The surface that the binder covers on this NUDIX hydrolase from Paracoccaceae is a patchwork of strands and loops, taking in the target's N-terminus and a mixture of aromatic and charged side chains. The binder is a helical minibinder of 75 residues.

Target sequence: MSGVRLAVRAVVLDAGRLLLVNAYPGEQSDLWCAPGGGVEAGASLEDNLRREVHEETGLVVRPGRLLAVSEFHDPASGFHQVELFYRARLSGAAAGTRLADPAGVVNRLAWVDAGAMARLRFKPDCLARIAFGPDGPTVHDPLEVIVR

Starting binder sequence: MEVRITPEEMRSEEKRREFLREFIEEFREEYGEVPKFVIRYVEKKFRKFAETGNENHLLDVMAKLLQLIEAAKPR

Here is the predicted structure of the unmutated complex.
């Protein structure tokens, strides 16, 4: 597989907590990220974001503004993905819903406040800033190598 | 550990099963057991690829497996 893939990720903040998904729940390592996935041609970025979040979490969101652009690259395979991070709000029916144990780690989804997030391993590095920090210009997170 | 996916080969159910088996064996040798939810994710995306021909499902698999490898490394 070659070329540069485009993906969308949702930054869903509800009642001071950020929605995260776990890439590898376990004692050895635990990596959290925002829900989302690859963009399919023929549908808008907003449609792709709604689809990917729903597939991954079961939740319905309304996309908002672009918060960040990040990318990562695996030199061995040549896999290269550019990720667009959009603010997203829960639909009215789902607003305020909690899915996660505030104390930490049990399942593939968690709602995490800013304090708890400081104790987690997460990607991209700017995620906490764009989720909990003040509004500002769209952030560009430099290219990261995900496999070394 | 490398992950390589060839869309041509992945049209074959036999090749998709072989790919997954080999990944699981190699991952076990280097890191440990592949979580079951990851296996189910890959199987779902491979099925969607078989049904639609949409290579984005294969890219979803690629991204997931590379993220799993990164998460499995020591901190």
């Amino acid at each position: 597989m070659s070329g540069v893939r485009l993906a969308v990720r949702a930054v869903v903040l509800d009642a001071g907590r950020l929605l995260l998904v776990n890439a590898y729940p376990g004692e050895q390592s635990d990596l959290w990220c925002a829900p989302g996935g690859g963009v399919e041609a023929g549908a808008s970025l907003e449609d792709n974001l709604r689809r990917e979040v729903h597939e991954e979490t079961g939740l319905v969101v309304r996309p908002g503004r672009l918060l960040a652009v990040s990318e990562f690259h695996d030199p061995a395979s040549g896999f290269h993905q550019v990720e667009l991070f959009y603010r997203a709000r829960l639909s009215g029916a789902a607003a305020g819903t909690r899915l996660a144990d505030p104390a930490g780690v049990v399942n593939r989804l968690a709602w995490v406040d800013a304090g708890a997030m400081a104790r987690l391993r997460f990607k991209p590095d700017c995620l906490a800033r764009i989720a909990f920090g003040p509004d500002g210009p769209t952030v560009h997170d430099p290219l990261e190598v995900i496999v070394r | 550990m490398e992950v390589r996916i060839t869309p041509e080969e992945m049209r074959s159910e036999e090749k998709r099963r072989e790919f997954l088996r080999e990944f699981i064996e190699e991952f076990r040798e280097e890191y440990g057991e592949v979580p079951k939810f990851v296996i189910r994710y890959v199987e779902k995306k491979f099925r969607k690829f078989a049904e639609t021909g949409n290579e984005n499902h294969l890219l979803d698999v690629m991204a997931k497996l590379l993220q799993l490898i990164e998460a499995a490394k020591p901190r």

At the start, the binder's fourth helix lies against target Met1, Arg5, Phe79 and Tyr24, and its far end approaches target Arg121. All structures and outcomes here are computed rather than measured, and reflect how a structure prediction model rates each variant's interface. Each trial alters the running best and is compared with it.

## Trial 1: R4L and L59Y

Together, R4L and L59Y leave predicted binding about the same. In the binder's first loop, Arg4 only grazes target Ala76, whereas leucine rests against target Ser77. On the fourth helix, Tyr59 keeps leucine's contacts with target Met1 and Arg5 but loses Phe79 and a backbone hydrogen bond to Arg5. Binder Phe37 also leaves target Pro25. Gains and losses may cancel, and neither change is kept.

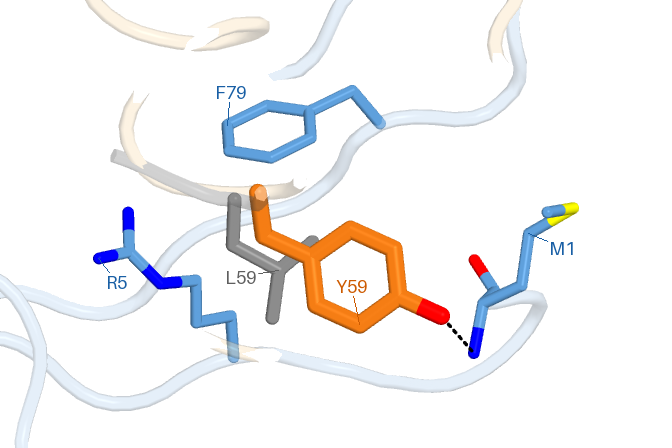
Binder change L59Y, with the old side chain in gray, the new one in orange, and target Met1, Arg5 and Phe79 in blue. The close-ups each come from a single predicted structure, whose polar contacts are dashed; only those that persist from model to model count as bonds in the text.

## Trial 2: L66K and L68F

The variant with L66K and L68F comes out far behind in the prediction. Both leucines belong to the binder's fourth helix, where Leu66 lies against target Asp74 and Phe79, and Leu68 against target Tyr24. The variant cannot be placed reliably. Burying a charge or crowding the tyrosine could be responsible, and both changes are dropped.

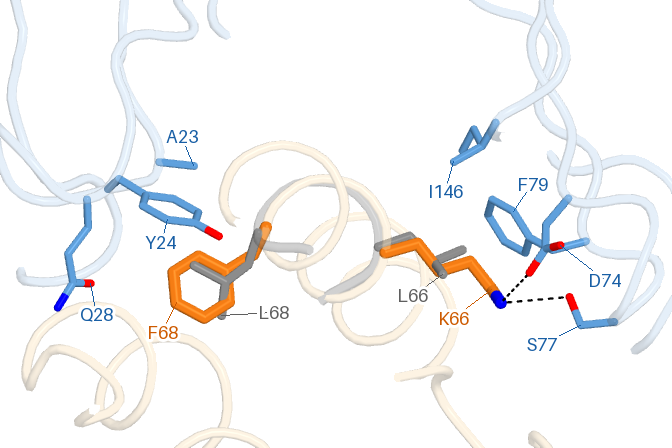
Binder changes L66K and L68F near target Tyr24, Asp74 and Phe79.

## Trial 3: E55W and E70A

Combining E55W with E70A is computed to be strongly unfavorable. At opposite ends of the fourth helix, binder Glu55 skims target Met1 and binder Glu70 makes a backbone hydrogen bond to target Arg121. No dependable pose remains. Alanine could keep a backbone bond, so these contacts do not explain the loss.

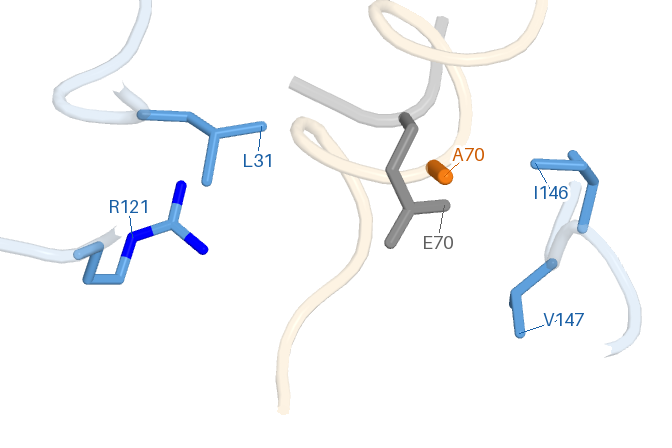
Binder change E70A beside target Leu31, Arg121 and Ile146.

## Trial 4: R4N and F37M

R4N with F37M is predicted to boost binding. Where arginine brushed target Ala76, binder Asn4 contacts target Ser77 and hydrogen bonds to the backbone of target Met1, a role suited to a short amide. On the third helix, Met37 trades phenylalanine's contact with target Pro25 for Gly104 and Val105. Target Arg5 loses hydrogen bonds to binder Asn56 and Leu59 but gains contact with binder Ala63. Neither change is isolated, and both enter the running best.

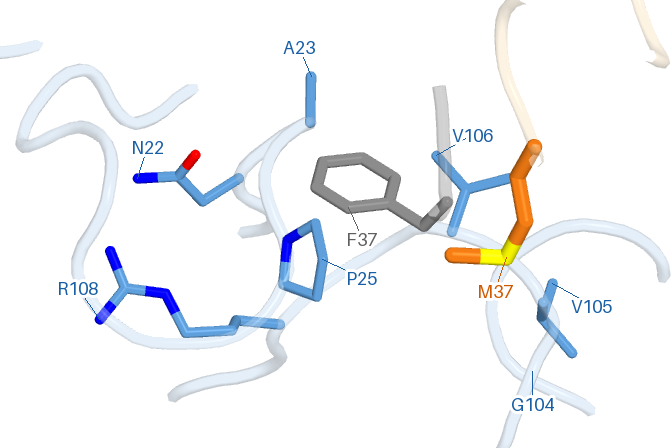
Binder change F37M among target Pro25, Gly104 and Val105.

## Trial 5: M37Y

M37Y sharply diminishes predicted binding. Binder Met37 rests on target Gly104 and Val105, while the tyrosine variant has no reliable placement. A rigid ring bearing a hydroxyl may fit poorly here, although the starting design accommodates phenylalanine and the size of the loss is unexplained.

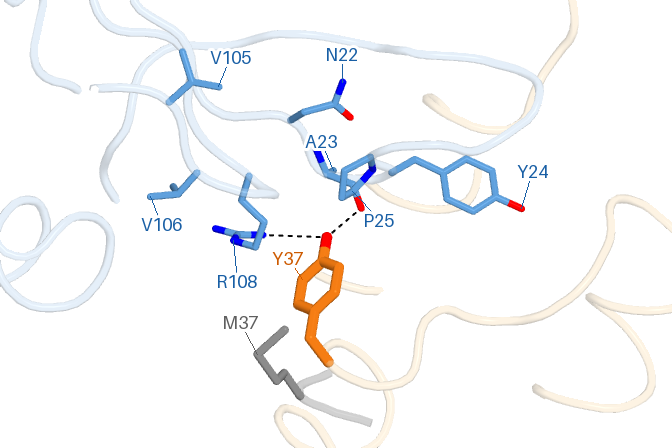
Binder change M37Y near target Pro25, Val105 and Arg108.

## Trial 6: L58Q

With L58Q, the design falls far behind in the prediction. Binder Leu58 presses on target Met1 from the fourth helix, but glutamine holds no lasting contact. Binder Asn4 and Ile5 also lose their hydrogen bonds to Met1, and a new bond from binder Asn56 to the backbone of target Val39 does not compensate. The hydrophobic leucine probably helps seat the target's N-terminus against the binder's first loop.

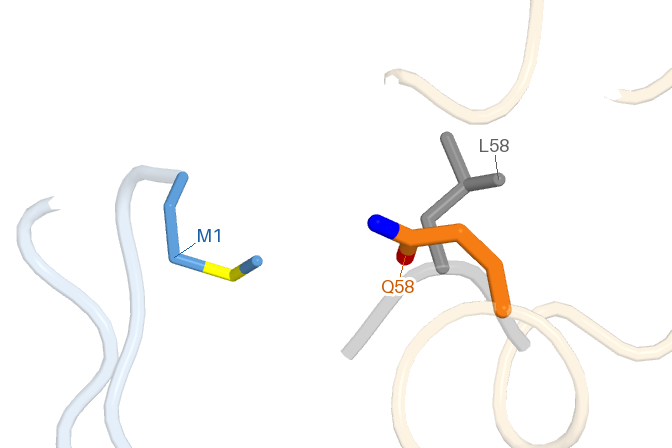
Binder change L58Q next to target Met1.

## Trial 7: Y41W and D60M

The pairing of Y41W and D60M is computed to be highly unfavorable. Binder Tyr41, on the third helix, only just reaches target Arg5, whereas binder Asp60 forms a salt bridge with it. The variant has no trustworthy pose. Removing the arginine's charge partner is a plausible cause, though the bulk of tryptophan may contribute.

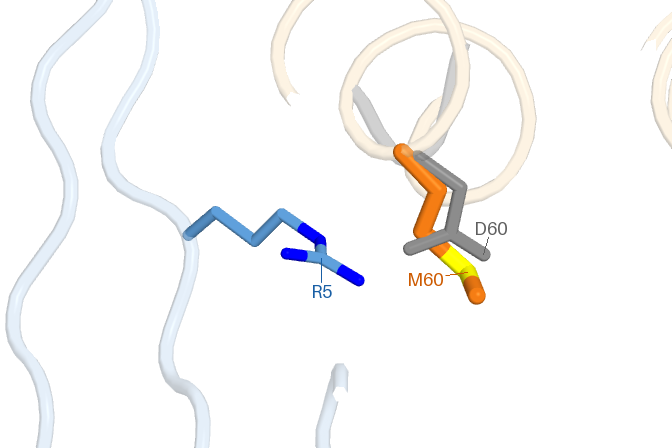
Binder change D60M beside target Arg5, with the variant laid onto the earlier design's pose.

## Trial 8: P35D and D60N

P35D and D60N are predicted to diminish binding greatly. Binder Pro35 sits in a loop against target Tyr24 and Pro25, and aspartate would bring a charge to those rings. Asparagine at binder position 60 keeps aspartate's shape but lacks the charge that pairs with target Arg5. No reliable pose emerges, which again hints at the salt bridge without isolating it.

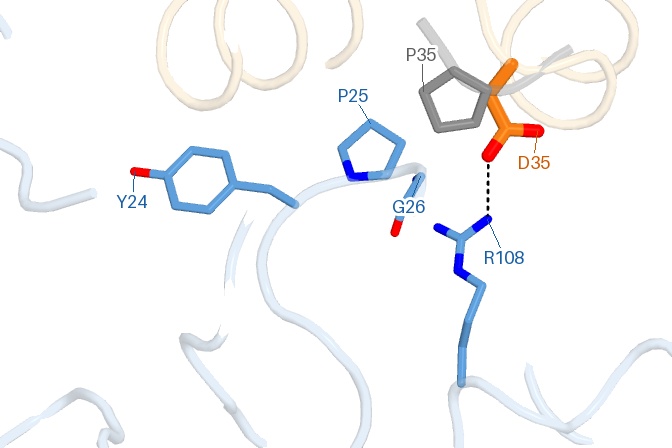
Binder change P35D near target Tyr24 and Pro25.

## Trial 9: L59M and L68F

The prediction puts L59M with L68F far behind the running best. Binder Met59 retains contact with target Met1, Arg5 and Phe79 but loses Gly3, and binder Phe68 fails to keep leucine's hold on target Tyr24. The binder shifts, gaining hydrogen bonds to target Glu40 and Arg5 while its first loop loses those to Met1. Both variants containing L68F fare badly, suggesting that the ring fits poorly.

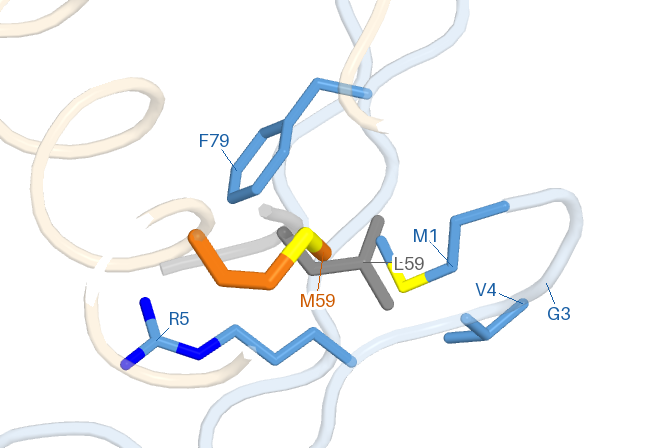
Binder change L59M among target Met1, Gly3, Arg5 and Phe79.

## Trial 10: I5F and K73D

I5F together with K73D comes out ahead in the prediction. Like isoleucine, binder Phe5 lies against target Met1 and pairs with it backbone to backbone. In the binder's tail, Asp73 merely grazes target Arg121, where lysine made a backbone hydrogen bond. Binder Met62 now reaches target Met1, and binder Glu70 forms a salt bridge with target Lys123. A larger ring may enclose the methionine better, or an acid may suit this basic region, and both changes are carried forward.

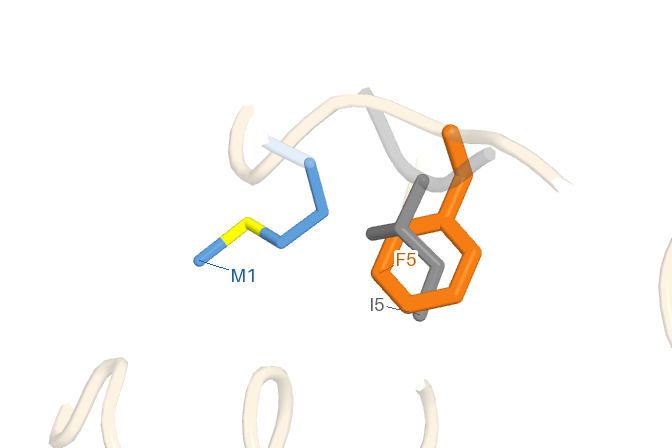
Binder change I5F beside target Met1.

## Trial 11: F5I and Q67K

Making F5I alongside Q67K is computed to be very unfavorable. Beforehand, binder Phe5 holds target Met1, and binder Gln67 lightly touches target Cys33 and Lys123 from the fourth helix. Afterwards the binder cannot be placed with confidence, so the contacts do not reveal which change is responsible. Neither is kept.

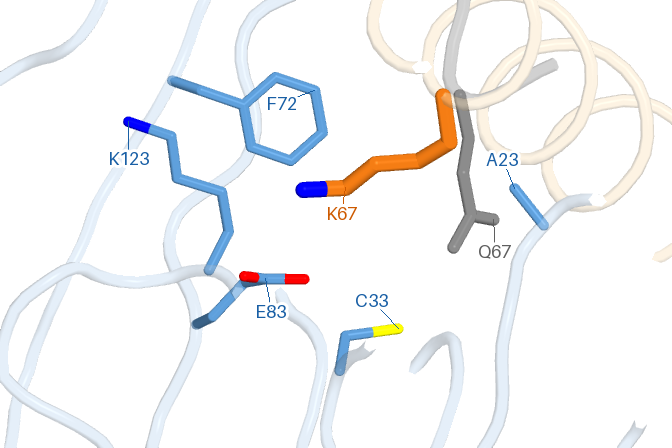
Binder change Q67K near target Cys33, Phe72 and Lys123.

## Trial 12: L58G and L59D

With L58G and L59D, predicted binding drops steeply. Both binder leucines touch target Met1, and Leu59 also spans target Gly3, Arg5 and Phe79. The variant lacks a dependable pose. Glycine removes a side chain and tends to loosen helices, while aspartate adds charge, so the pair probably dismantles this hydrophobic cluster.

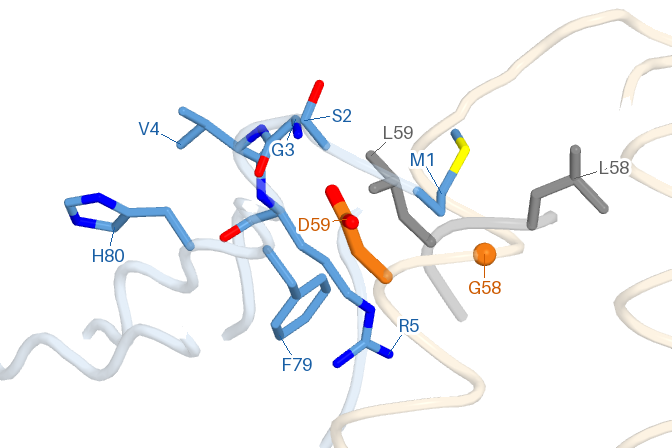
Binder changes L58G and L59D near target Met1, Gly3, Arg5 and Phe79, with the variant laid onto the earlier design's pose.

## Trial 13: M37Y

M37Y, now in the design carrying Phe5 and Asp73, comes out behind in the prediction. Here binder Met37 lies on target Pro25. Tyrosine instead contacts target Ala23 and Arg108 and hydrogen bonds to the Ala23 backbone. Amid other rearrangements, binder Leu59 loses target Gly3 and binder Ala71 loses target Tyr24, so accommodating the ring may carry a cost elsewhere.

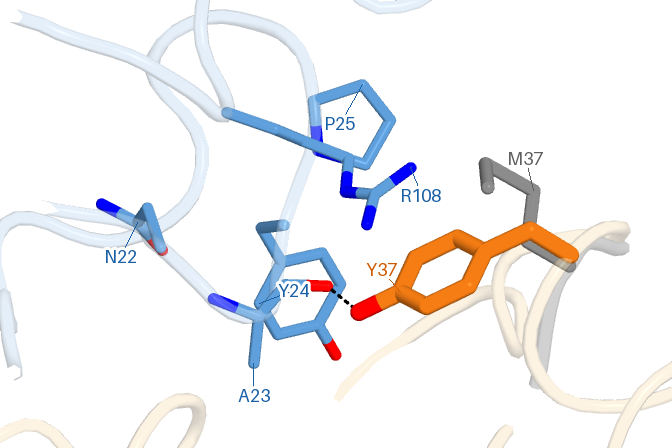
Binder change M37Y among target Ala23, Pro25 and Arg108.

## Trial 14: L68E

L68E is predicted to diminish binding severely. Binder Leu68 rests against the ring of target Tyr24, and the glutamate variant finds no convincing pose. Because the change stands alone, it points to a need for a nonpolar side chain here, presumably because a carboxylate is costly to remove from water.

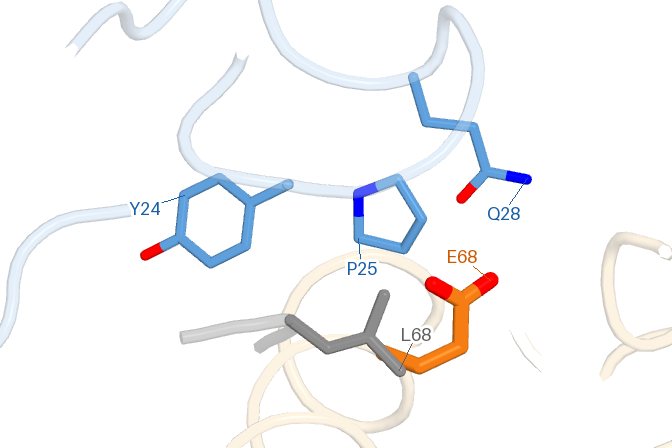
Binder change L68E beside target Tyr24, Pro25 and Gln28.

## Trial 15: L59F and Q67Y

L59F and Q67Y leave the design far behind in the prediction. Binder Leu59 fits among target Met1, Gly3, Arg5 and Phe79, while binder Gln67 skims target Cys33 and Lys123. With two new rings, the pose becomes uncertain. Crowding is possible, but tyrosine was tolerated at position 59 in the first trial, so bulk there is not a sufficient explanation.

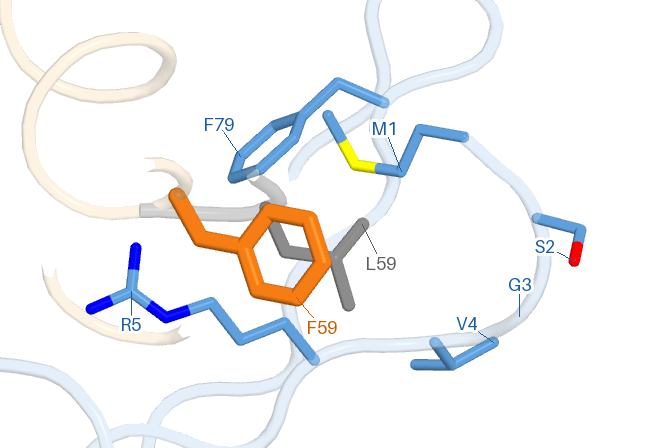
Binder change L59F among target Met1, Gly3, Arg5 and Phe79.

## Trial 16: L66F

L66F is computed to be roughly neutral. Binder Phe66 preserves leucine's contacts with target Asp74 and Phe79 and adds Ile146, while binder Pro35 loses target Pro25 and binder Ala63 loses target Phe79. The site appears to accept a larger hydrophobic group without net benefit, and leucine stays.

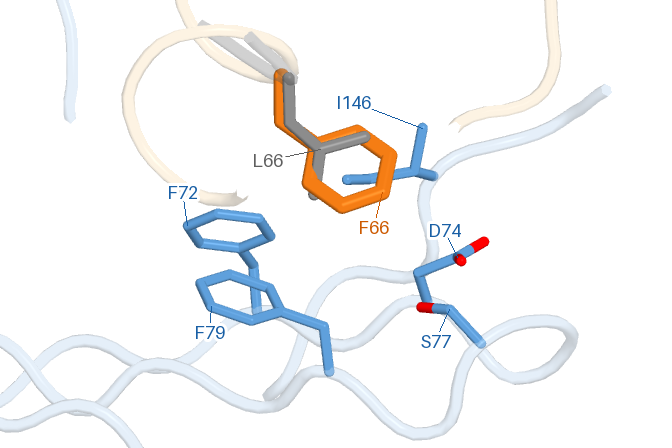
Binder change L66F near target Asp74, Phe79 and Ile146.

## Trial 17: E2L and L66T

E2L with L66T diminishes predicted binding. Binder position 2 stays at the fringe, near target Ala76, with either side chain. Binder Thr66 touches target Ile146 but gives up leucine's contacts with Asp74 and Phe79. The smaller, more polar threonine seems the likelier cause, although it is not tested alone.

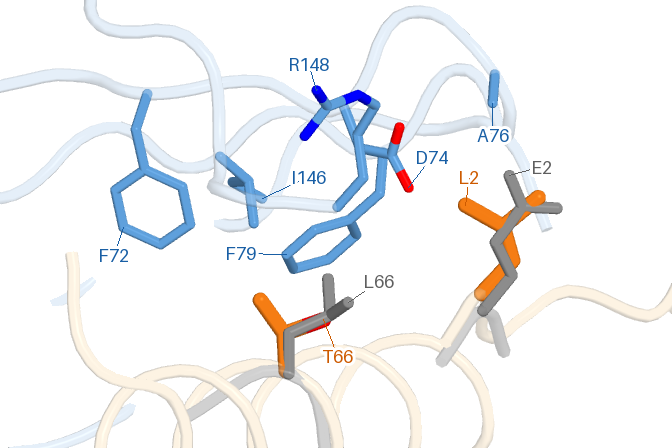
Binder changes E2L and L66T with target Asp74, Ala76, Phe79 and Ile146.

## Trial 18: Q67K

On its own, Q67K is computed to be favorable. In place of glutamine's glancing contacts with target Cys33 and Lys123, binder Lys67 lies against target Phe72, probably through its long hydrocarbon stem. The gain comes despite the loss of the salt bridge between binder Glu70 and target Lys123, and the change joins the running best. The loss in trial 11 therefore seems to stem from F5I or from the combination.

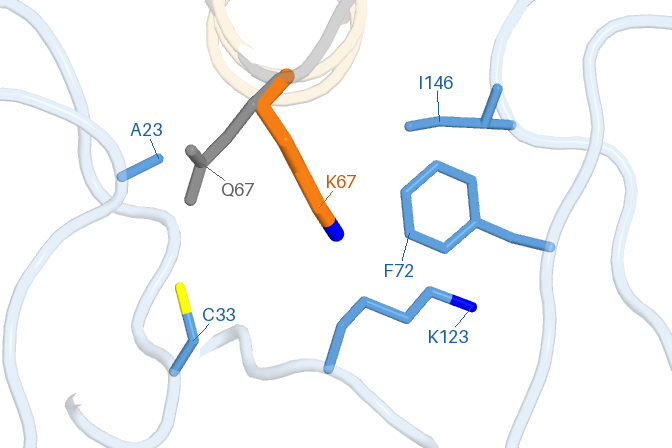
Binder change Q67K beside target Cys33, Phe72 and Lys123.

## Trial 19: M37Y and R75W

The variant carrying M37Y and R75W comes out behind in the prediction. Binder Met37 now has no persistent target contact, whereas tyrosine hydrogen bonds to target Arg108 and the Ala23 backbone. At the binder's C-terminus, Trp75 loses arginine's hydrogen bond to the backbone of target Arg148 and finds no replacement. Either change could be responsible, and neither is kept.

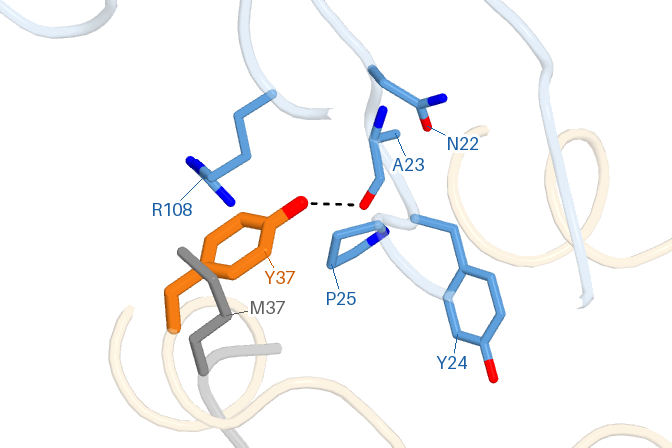
Binder change M37Y near target Ala23 and Arg108.

## What the target wants from a binder

The overall best design is that of trial 18, carrying R4N, I5F, F37M, Q67K and K73D. It comes out far ahead of the start in the prediction, with a confidently modelled interface.

Final binder sequence: MEVNFTPEEMRSEEKRREFLREFIEEFREEYGEVPKMVIRYVEKKFRKFAETGNENHLLDVMAKLLKLIEAADPR

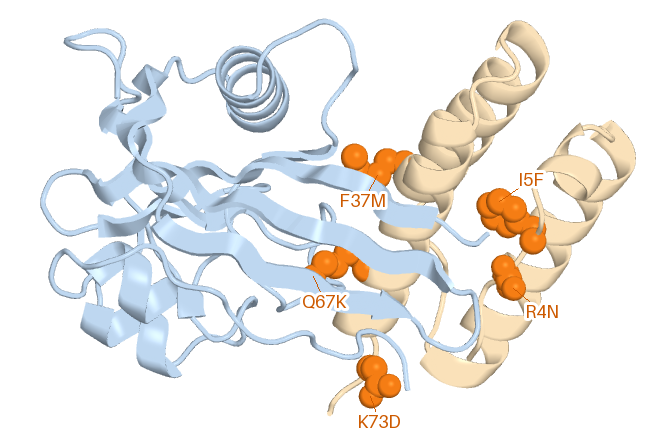
The whole final complex, with the target in pale blue, the binder in pale orange and the side chains that differ from the start as orange spheres.

The predictions favor a binder that surrounds target Met1 with hydrophobic side chains, here Phe5, Pro7, Leu58, Leu59 and Met62, while binder Asn4 and Phe5 hydrogen bond to its backbone. The fourth helix carries most of the remaining interface. Its Leu59, Met62, Ala63 and Leu66 cover target Phe79, with either leucine or phenylalanine serving at position 66. Binder Lys67 reaches target Phe72, and binder Pro35, Leu68 and Ala71 offer nonpolar surfaces to target Tyr24.

Among polar contacts, the favored designs keep binder Asp60 opposite target Arg5, though that aspartate is only ever replaced alongside another change. The end of the helix and the tail make backbone hydrogen bonds to target Arg121, and binder Arg75 bonds to the backbone of target Arg148.

The predictions disfavor glutamine at binder position 58 and glutamate at 68, and paired changes suggest similar caution over polar residues at 59 and 66 and phenylalanine at 68. They also disfavor tyrosine at binder position 37 in every setting tried, even where it adds hydrogen bonds to the target.